Mutations in a nanobody modelled against an Oceanobacillus DUF910 family protein

Target, the DUF910 family protein: MNSVYDVRMLLKRFGTFVYSRDRIGDLILMESELEELYKLGFISQQLYISGKLVLQKERNALEEAERGQSHE

Starting nanobody (VHH): DVQLVESGGGLVQPGGSLRLSCAASGRTSSLYHMGWFRQAPGKEREFIGAINWRLGSTYYAVSEKGRFTISRDNSKNTLYLQMNSLRPEDTAVYYCAADDTGGENGLSDDDLYWGQGTLVTVSS

A model of the two together, with the target as the first chain:
Amino acid sequence: MNSVYDVRMLLKRFGTFVYSRDRIGDLILMESELEELYKLGFISQQLYISGKLVLQKERNALEEAERGQSHE
Amino acid sequence: DVQLVESGGGLVQPGGSLRLSCAASGRTSSLYHMGWFRQAPGKEREFIGAINWRLGSTYYAVSEKGRFTISRDNSKNTLYLQMNSLRPEDTAVYYCAADDTGGENGLSDDDLYWGQGTLVTVSS
């Protein structure tokens, strides 16, 4: 897992396509679905960890961009 | 190698029920996941759901409305799809698929064993 696109395509193969105007909300939902697949035994731990890290990195970047420049 | 043979397809009236079977043979001791897909004429193949073969846990496509139930009988190496409240839009060829890669890639179309399909027609 190297990108949000890779995670999105994995979830699409399992019948879950997440793409909306709410980018942060999408990432939260994608992480939840990825975790469910892992807990149910449909993806490996390594695939889950790498996908989770990709999603969290993108979410952190978007949240920092929304918080703006100097106020926090 | 794993061979998959679907059966149980046919003509059914709207509102009816149908149970599909998928018998696995060959090197079945390495099976990790099995699942169901369908393809309506002129449409892309659509994931329905899957079962972890050893644990029995199931996962269904988000679009699935709870009318279909996946189960298995490991002693017979057979996967089942119970379909209830069938509608004309459920008309499709239904495919069984199996994964023996240990879940590394999930149920990716490119890495699966496939059956030949069984036709389900829902019409009055």
């Amino acid at each position: 897992m190297n990108s949000v696109y890779d995670v999105r395509m994995l979830l699409k193969r399992f019948g879950t396509f997440v793409y909306s105007r709410d980018r942060i909300g999408d990432l939260i939902l994608m992480e939840s679905e990825l975790e469910e697949l892992y807990k149910l035994g449909f993806i490996s731990q390594q695939l889950y960890i790498s996908g989770k890290l990709v999603l969290q990195k993108e979410r952190n970047a978007l949240e920092e961009a929304e918080r703006g420049q100097s106020h926090e | 190698d794993v061979q998959l043979v679907e059966s149980g397809g046919g003509l059914v009236q709207p509102g009816g029920s149908l149970r599909l079977s998928c018998a696995a043979s060959g090197r079945t001791s390495s099976l990790y996941h099995m699942g169901w897909f369908r393809q309506a004429p002129g449409k892309e193949r659509e994931f329905i759901g899957a079962i972890n073969w050893r644990l029995g846990s199931t996962y269904y496509a988000v679009s699935e409305k709870g009318r279909f139930t996946i189960s298995r009988d490991n002693s017979k190496n057979t996967l089942y799809l119970q379909m209830n409240s069938l509608r004309p839009e459920d008309t499709a060829v239904y495919y069984c698929a199996a994964d023996d890669t240990g879940g590394e890639n999930g149920l990716s179309d490119d890495d699966l064993y496939w059956g030949q399909g069984t036709l389900v027609t829902v019409s009055s």

The site centred on target F14 and F42. Nanobody H33, A50 and N52 lay against target F42, while nanobody F47 and L107 met target F14. Nanobody Y59 touched both rings, and nanobody H33, N52 and S57 hydrogen-bonded to the target backbone at L40 or G41.

All structures and binding changes described here were computational predictions, not observations. Numbering is sequential along each chain, not by an antibody scheme, and residues are the nanobody's unless assigned to the target. Each candidate was built on, and compared with, the best design so far, called the baseline.

1. I51V+N52Y+T58V altered CDR2, where N52 hydrogen-bonded to the backbone of target G41 and touched target F42; I51 and T58 only grazed the site. The candidate ranked lower and had no reliable pose. Tyrosine may have been too large to reproduce the asparagine's bond, although that mutation was not tested alone.

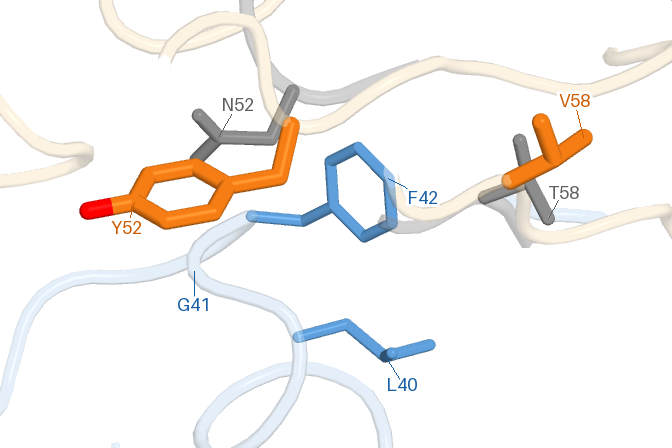
N52Y+T58V beside target L40, G41 and F42, with old side chains gray, new ones orange and target residues blue. Throughout, dashed lines are the polar contacts of just the one model drawn; the text follows the consensus of the predictions, so the two can differ.

2. A50E+E104W replaced an alanine resting on target F42 and a glutamate skimming target S44 and L47. The modelled interface deteriorated sharply, leaving the placement uncertain. Burying a carboxylate against a phenyl ring was one plausible cost.

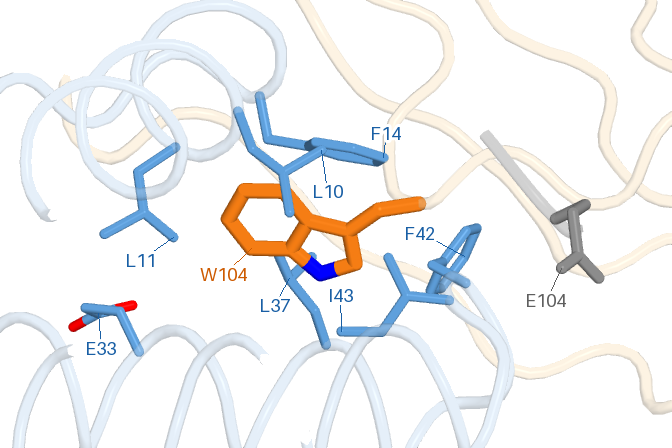
E104W, overlaid on the baseline pose, near target L10, F14, F42 and I43.

3. In T58I+Y59R+E104V, positions 58 and 104 were peripheral, whereas Y59 contacted target F14, E36, L37, L40 and F42 and hydrogen-bonded to target T16 and E33. The candidate ranked higher and became the baseline. R59 kept the bond to target T16 and formed salt bridges with target E33 and E36, and N105 gained a backbone hydrogen bond to target R13. Charge pairing may have helped, as may the removal of E104.

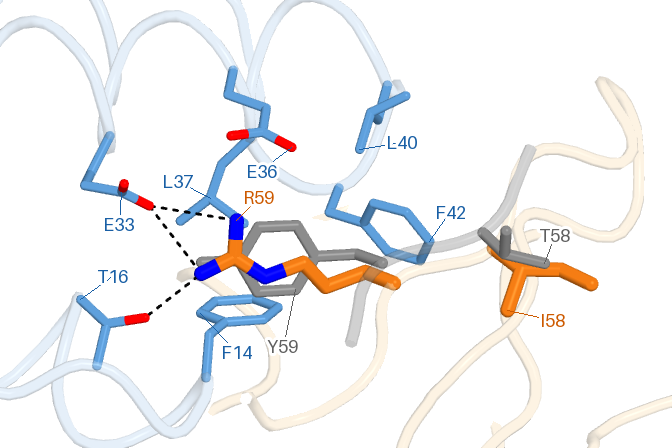
T58I+Y59R among target T16, E33, E36, L40 and F42.

4. H33E+R59Y+N105P changed the histidine on target G41 and F42, the arginine paired with target E33 and E36, and the asparagine whose backbone bonded to target R13. It ranked far lower, with no dependable pose. Glutamate probably suited the target's backbone and ring poorly, and proline may have distorted CDR3.

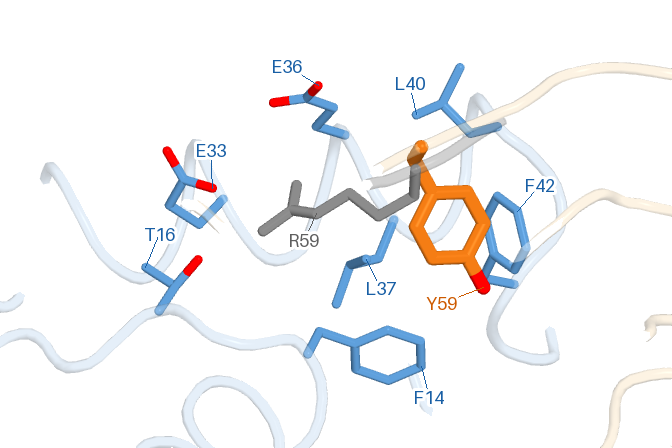
R59Y, overlaid on the baseline pose, near target F14, E33, E36 and F42.

5. R59Y+V104K+N105D exchanged the same salt-bridging arginine, a valine just reaching target S44 and L47, and the asparagine bonded to target R13. The modelled interface improved, and all three mutations were carried forward. Y59 covered target F14, L37, L40 and F42 and hydrogen-bonded to target E33; K104 stayed peripheral, and D105 kept the backbone bond. The salt bridges thus appeared dispensable, but no single mutation could be credited.

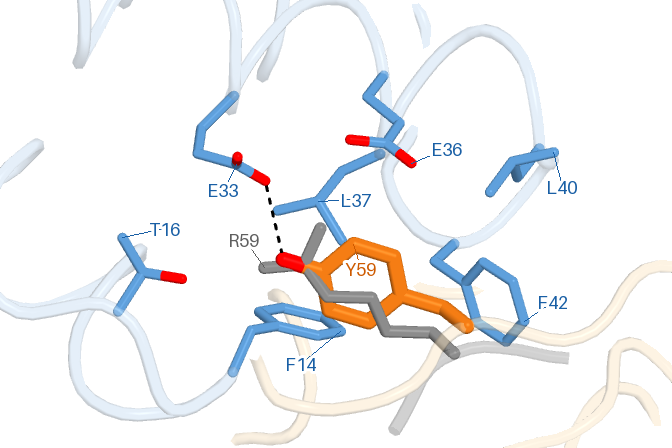
R59Y among target F14, E33, L37, L40 and F42.

6. S57W+K104Y put aromatic rings in place of a serine hydrogen-bonded to the backbone of target L40 and a lysine brushing target S44 and L47. The candidate ranked far below the baseline and could not be placed confidently. Tryptophan probably did not fit where the small hydroxyl had approached the backbone.

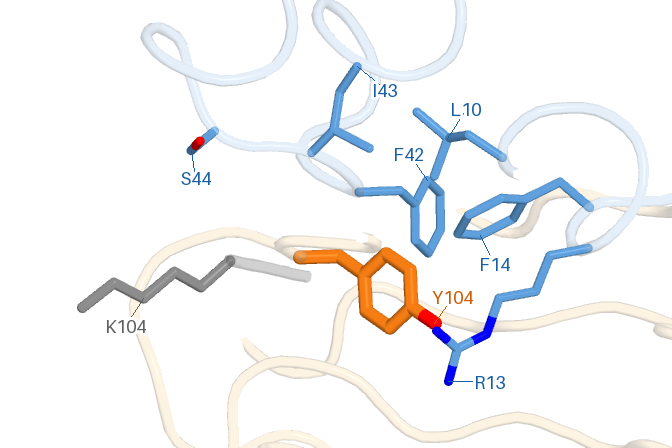
K104Y near target R13, F14, F42 and S44.

7. A50P+L107K involved both central rings, since A50 touched target F42 and L107 touched target F14. A large deterioration of the modelled interface followed, and no pose was trustworthy. Proline may have disturbed the strand leading into CDR2, while lysine would have brought charge to a hydrophobic contact.

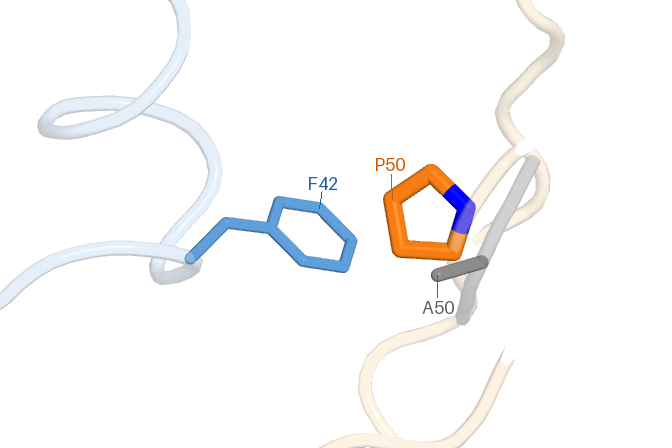
A50P, overlaid on the baseline pose, beside target F42.

8. K104F+D105G+G106S rewrote a CDR3 segment in which K104 was peripheral and both D105 and G106 made backbone hydrogen bonds to target R13. It ranked lower. F104 reached target F14, and target R13 bonded to the backbones of F104 and S106 and formed a salt bridge with D109. However, G103 lost its backbone bond with target S44, and L107 left target F14. These losses apparently outweighed the gains.

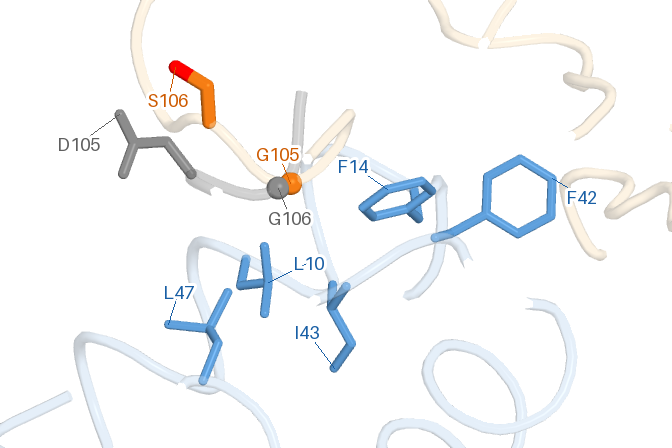
D105G+G106S near target L10, F14, F42 and I43.

9. W53L+I58R replaced a tryptophan with no persistent target contact and an isoleucine at the fringe of target L40 and F42. This candidate ranked higher and became the baseline. L53 likewise made no lasting contact and R58 remained marginal, so the contacts did not explain the gain.

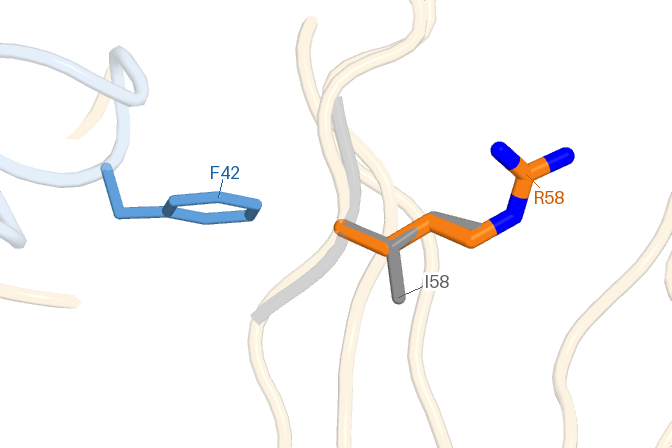
I58R near target F42.

10. S57R+G106N+S108I enlarged three small residues: S57 was bonded to the backbone of target L40, G106 bonded through its own backbone to target R13, and S108 grazed that arginine. The modelled interface deteriorated greatly, without a reliable pose. Crowding at the closely approaching positions 57 and 106 was a possible cause.

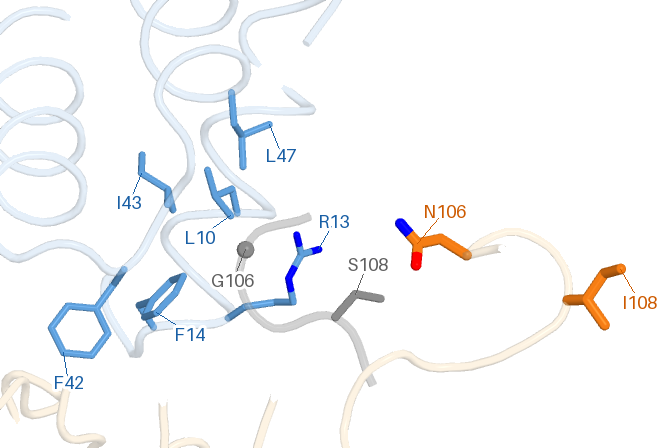
G106N+S108I, overlaid on the baseline pose, near target L10, R13 and F14.

11. L55V+S57T+S108D changed the serine bonded to target L40, together with residues lightly touching target L40 and G41 (L55) and target R13 (S108). It ranked far lower, and its placement was uncertain. Threonine retained a hydroxyl, but its extra methyl may have hindered the bond; the other two mutations could also have been responsible.

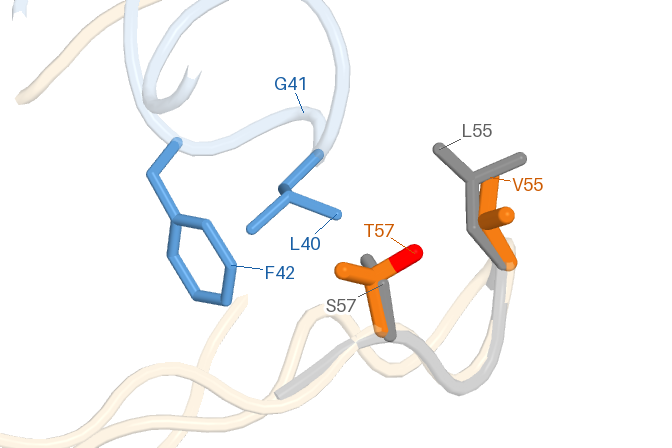
L55V+S57T, overlaid on the baseline pose, beside target L40, G41 and F42.

12. R58P+K104R+G106F altered two residues at the rim of the site and the glycine bonded to target R13. The ranking fell far below the baseline, and no convincing pose emerged. Proline could have strained the strand carrying S57 and Y59, and phenylalanine could have blocked a loop shape open to glycine.

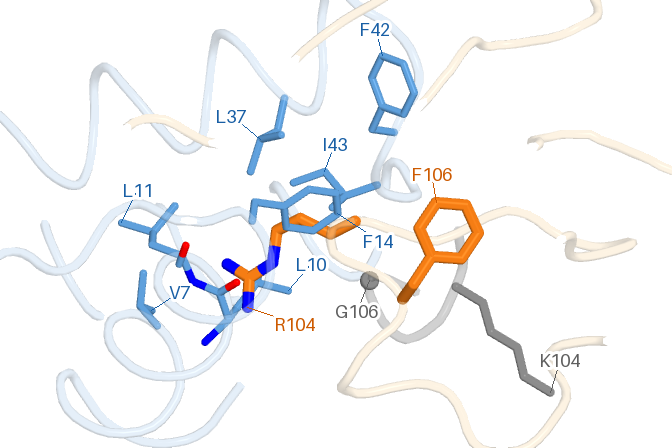
K104R+G106F, overlaid on the baseline pose, near target L10, F14, F42 and I43.

13. L55G+K104F replaced residues in slight contact with target L40 and G41 and with target S44 and L47, respectively. The modelled interface deteriorated markedly. F104 lay against target F14 and made a backbone-to-backbone bond with target F42, and N52 gained a bond to the backbone of target L40. Meanwhile, S57 lost its bond to target L40, G103 its bond to target S44, and Y59 its contact with target E36. As in candidate 8, the new ring seemed to come at the expense of existing contacts, though G55 may also have loosened CDR2.

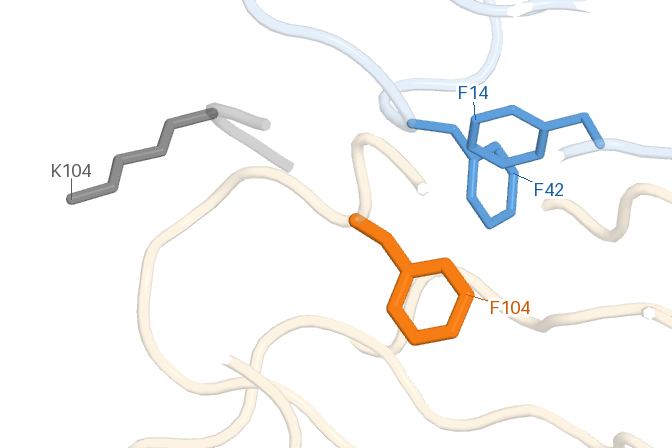
K104F beside target F14 and F42, with the baseline overlaid on the candidate's pose.

14. S57Y+G103N targeted two residues hydrogen-bonded to the target backbone, at L40 and S44 respectively. The candidate ranked far lower and lacked a dependable pose. Both bonds required a close approach, which larger side chains may have prevented.

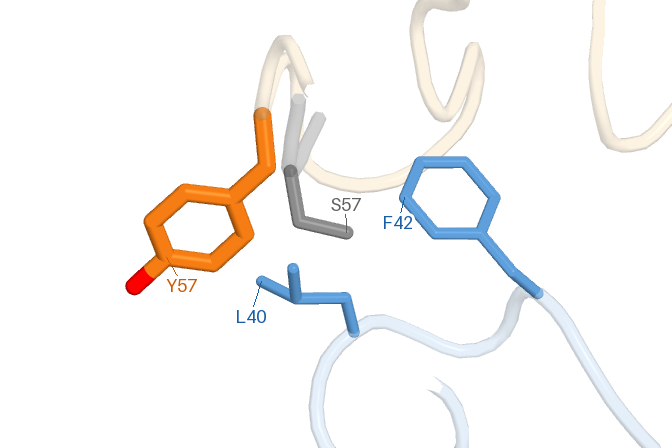
S57Y beside target L40 and F42.

15. H33E+K104F exchanged the histidine that bonded to target G41 and leaned on target F42, along with the peripheral lysine. The modelled interface deteriorated severely, and the pose was unresolved. A charged glutamate cannot donate a hydrogen bond as histidine can, but F104 had also accompanied earlier declines, so either could have contributed.

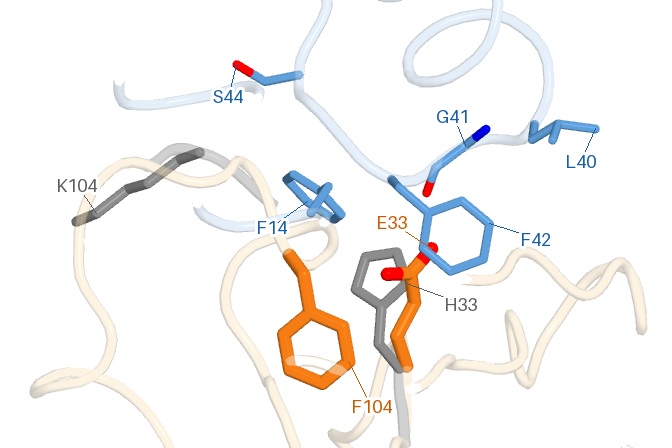
H33E+K104F, overlaid on the baseline pose, near target F14, G41, F42 and S44.

16. H33E+R54A+L55G changed the same histidine on target G41 and F42, an arginine without lasting contact, and a leucine skimming target L40 and G41. It ranked far lower, with no reliable placement. Glutamate at 33 had now fared badly with three different sets of partners, which implicated it without isolating it.

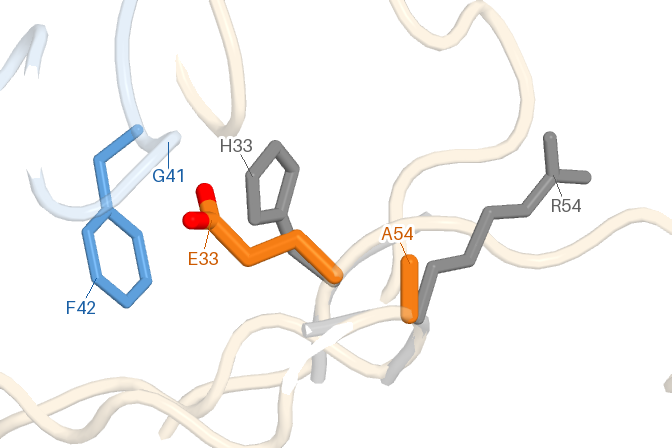
H33E+R54A, overlaid on the baseline pose, beside target G41 and F42.

17. H33V+A50Y+G103F replaced two residues on target F42, of which H33 also bonded to target G41, and the glycine bonded to target S44. The candidate ranked far below the baseline. V33 touched target F42, F103 touched target F14, and Y50 reached both. The hydrogen bonds from positions 33, 103 and 105 disappeared, however, as did the contact of L107 with target F14. Added hydrophobic bulk apparently could not make up for them.

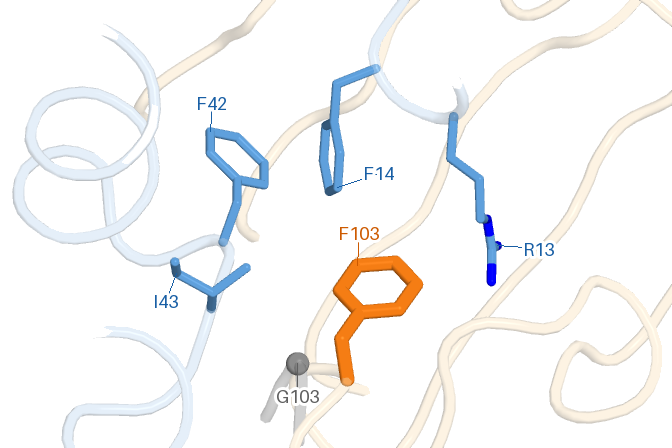
G103F near target R13, F14, F42 and I43.

The best design was candidate 9, which carried W53L+T58R+E104K+N105D relative to the starting nanobody. It ranked far higher than the start, and its interface was predicted with moderate confidence.

Final sequence: DVQLVESGGGLVQPGGSLRLSCAASGRTSSLYHMGWFRQAPGKEREFIGAINLRLGSRYYAVSEKGRFTISRDNSKNTLYLQMNSLRPEDTAVYYCAADDTGGKDGLSDDDLYWGQGTLVTVSS

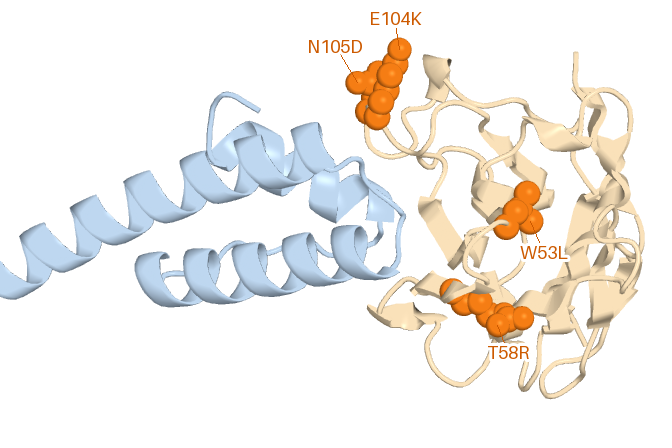
The final complex, with the target pale blue, the nanobody pale orange and the side chains of W53L+T58R+E104K+N105D as orange spheres.

Overall, the predictions favored a binder that covered target F14 and F42 while staying close enough to hydrogen-bond to the neighbouring backbone. Target F42 was best met by a small A50 and by H33 and N52, polar side chains that also bonded to target G41. A small hydroxyl at S57 suited the backbone of target L40, and hydrophobic F47 and L107 suited target F14. Y59 spanned both rings and, in the final model, bonded to target T16; arginine there was a workable alternative that paired with target E33 and E36.

In CDR3, the predictions favored glycines at 103 and 106, with backbone bonds from G103 to target S44 and from D105 and G106 to target R13. The retained mutations lay where side chains contacted the target little, and most inferences rested on combined mutations. With that caveat, the changes to avoid were glutamate at 33 or 50, lysine at 107, anything larger than serine at 57, added bulk at 50, 52, 103 or 106, aromatic rings at 104, and proline in the contacting segments.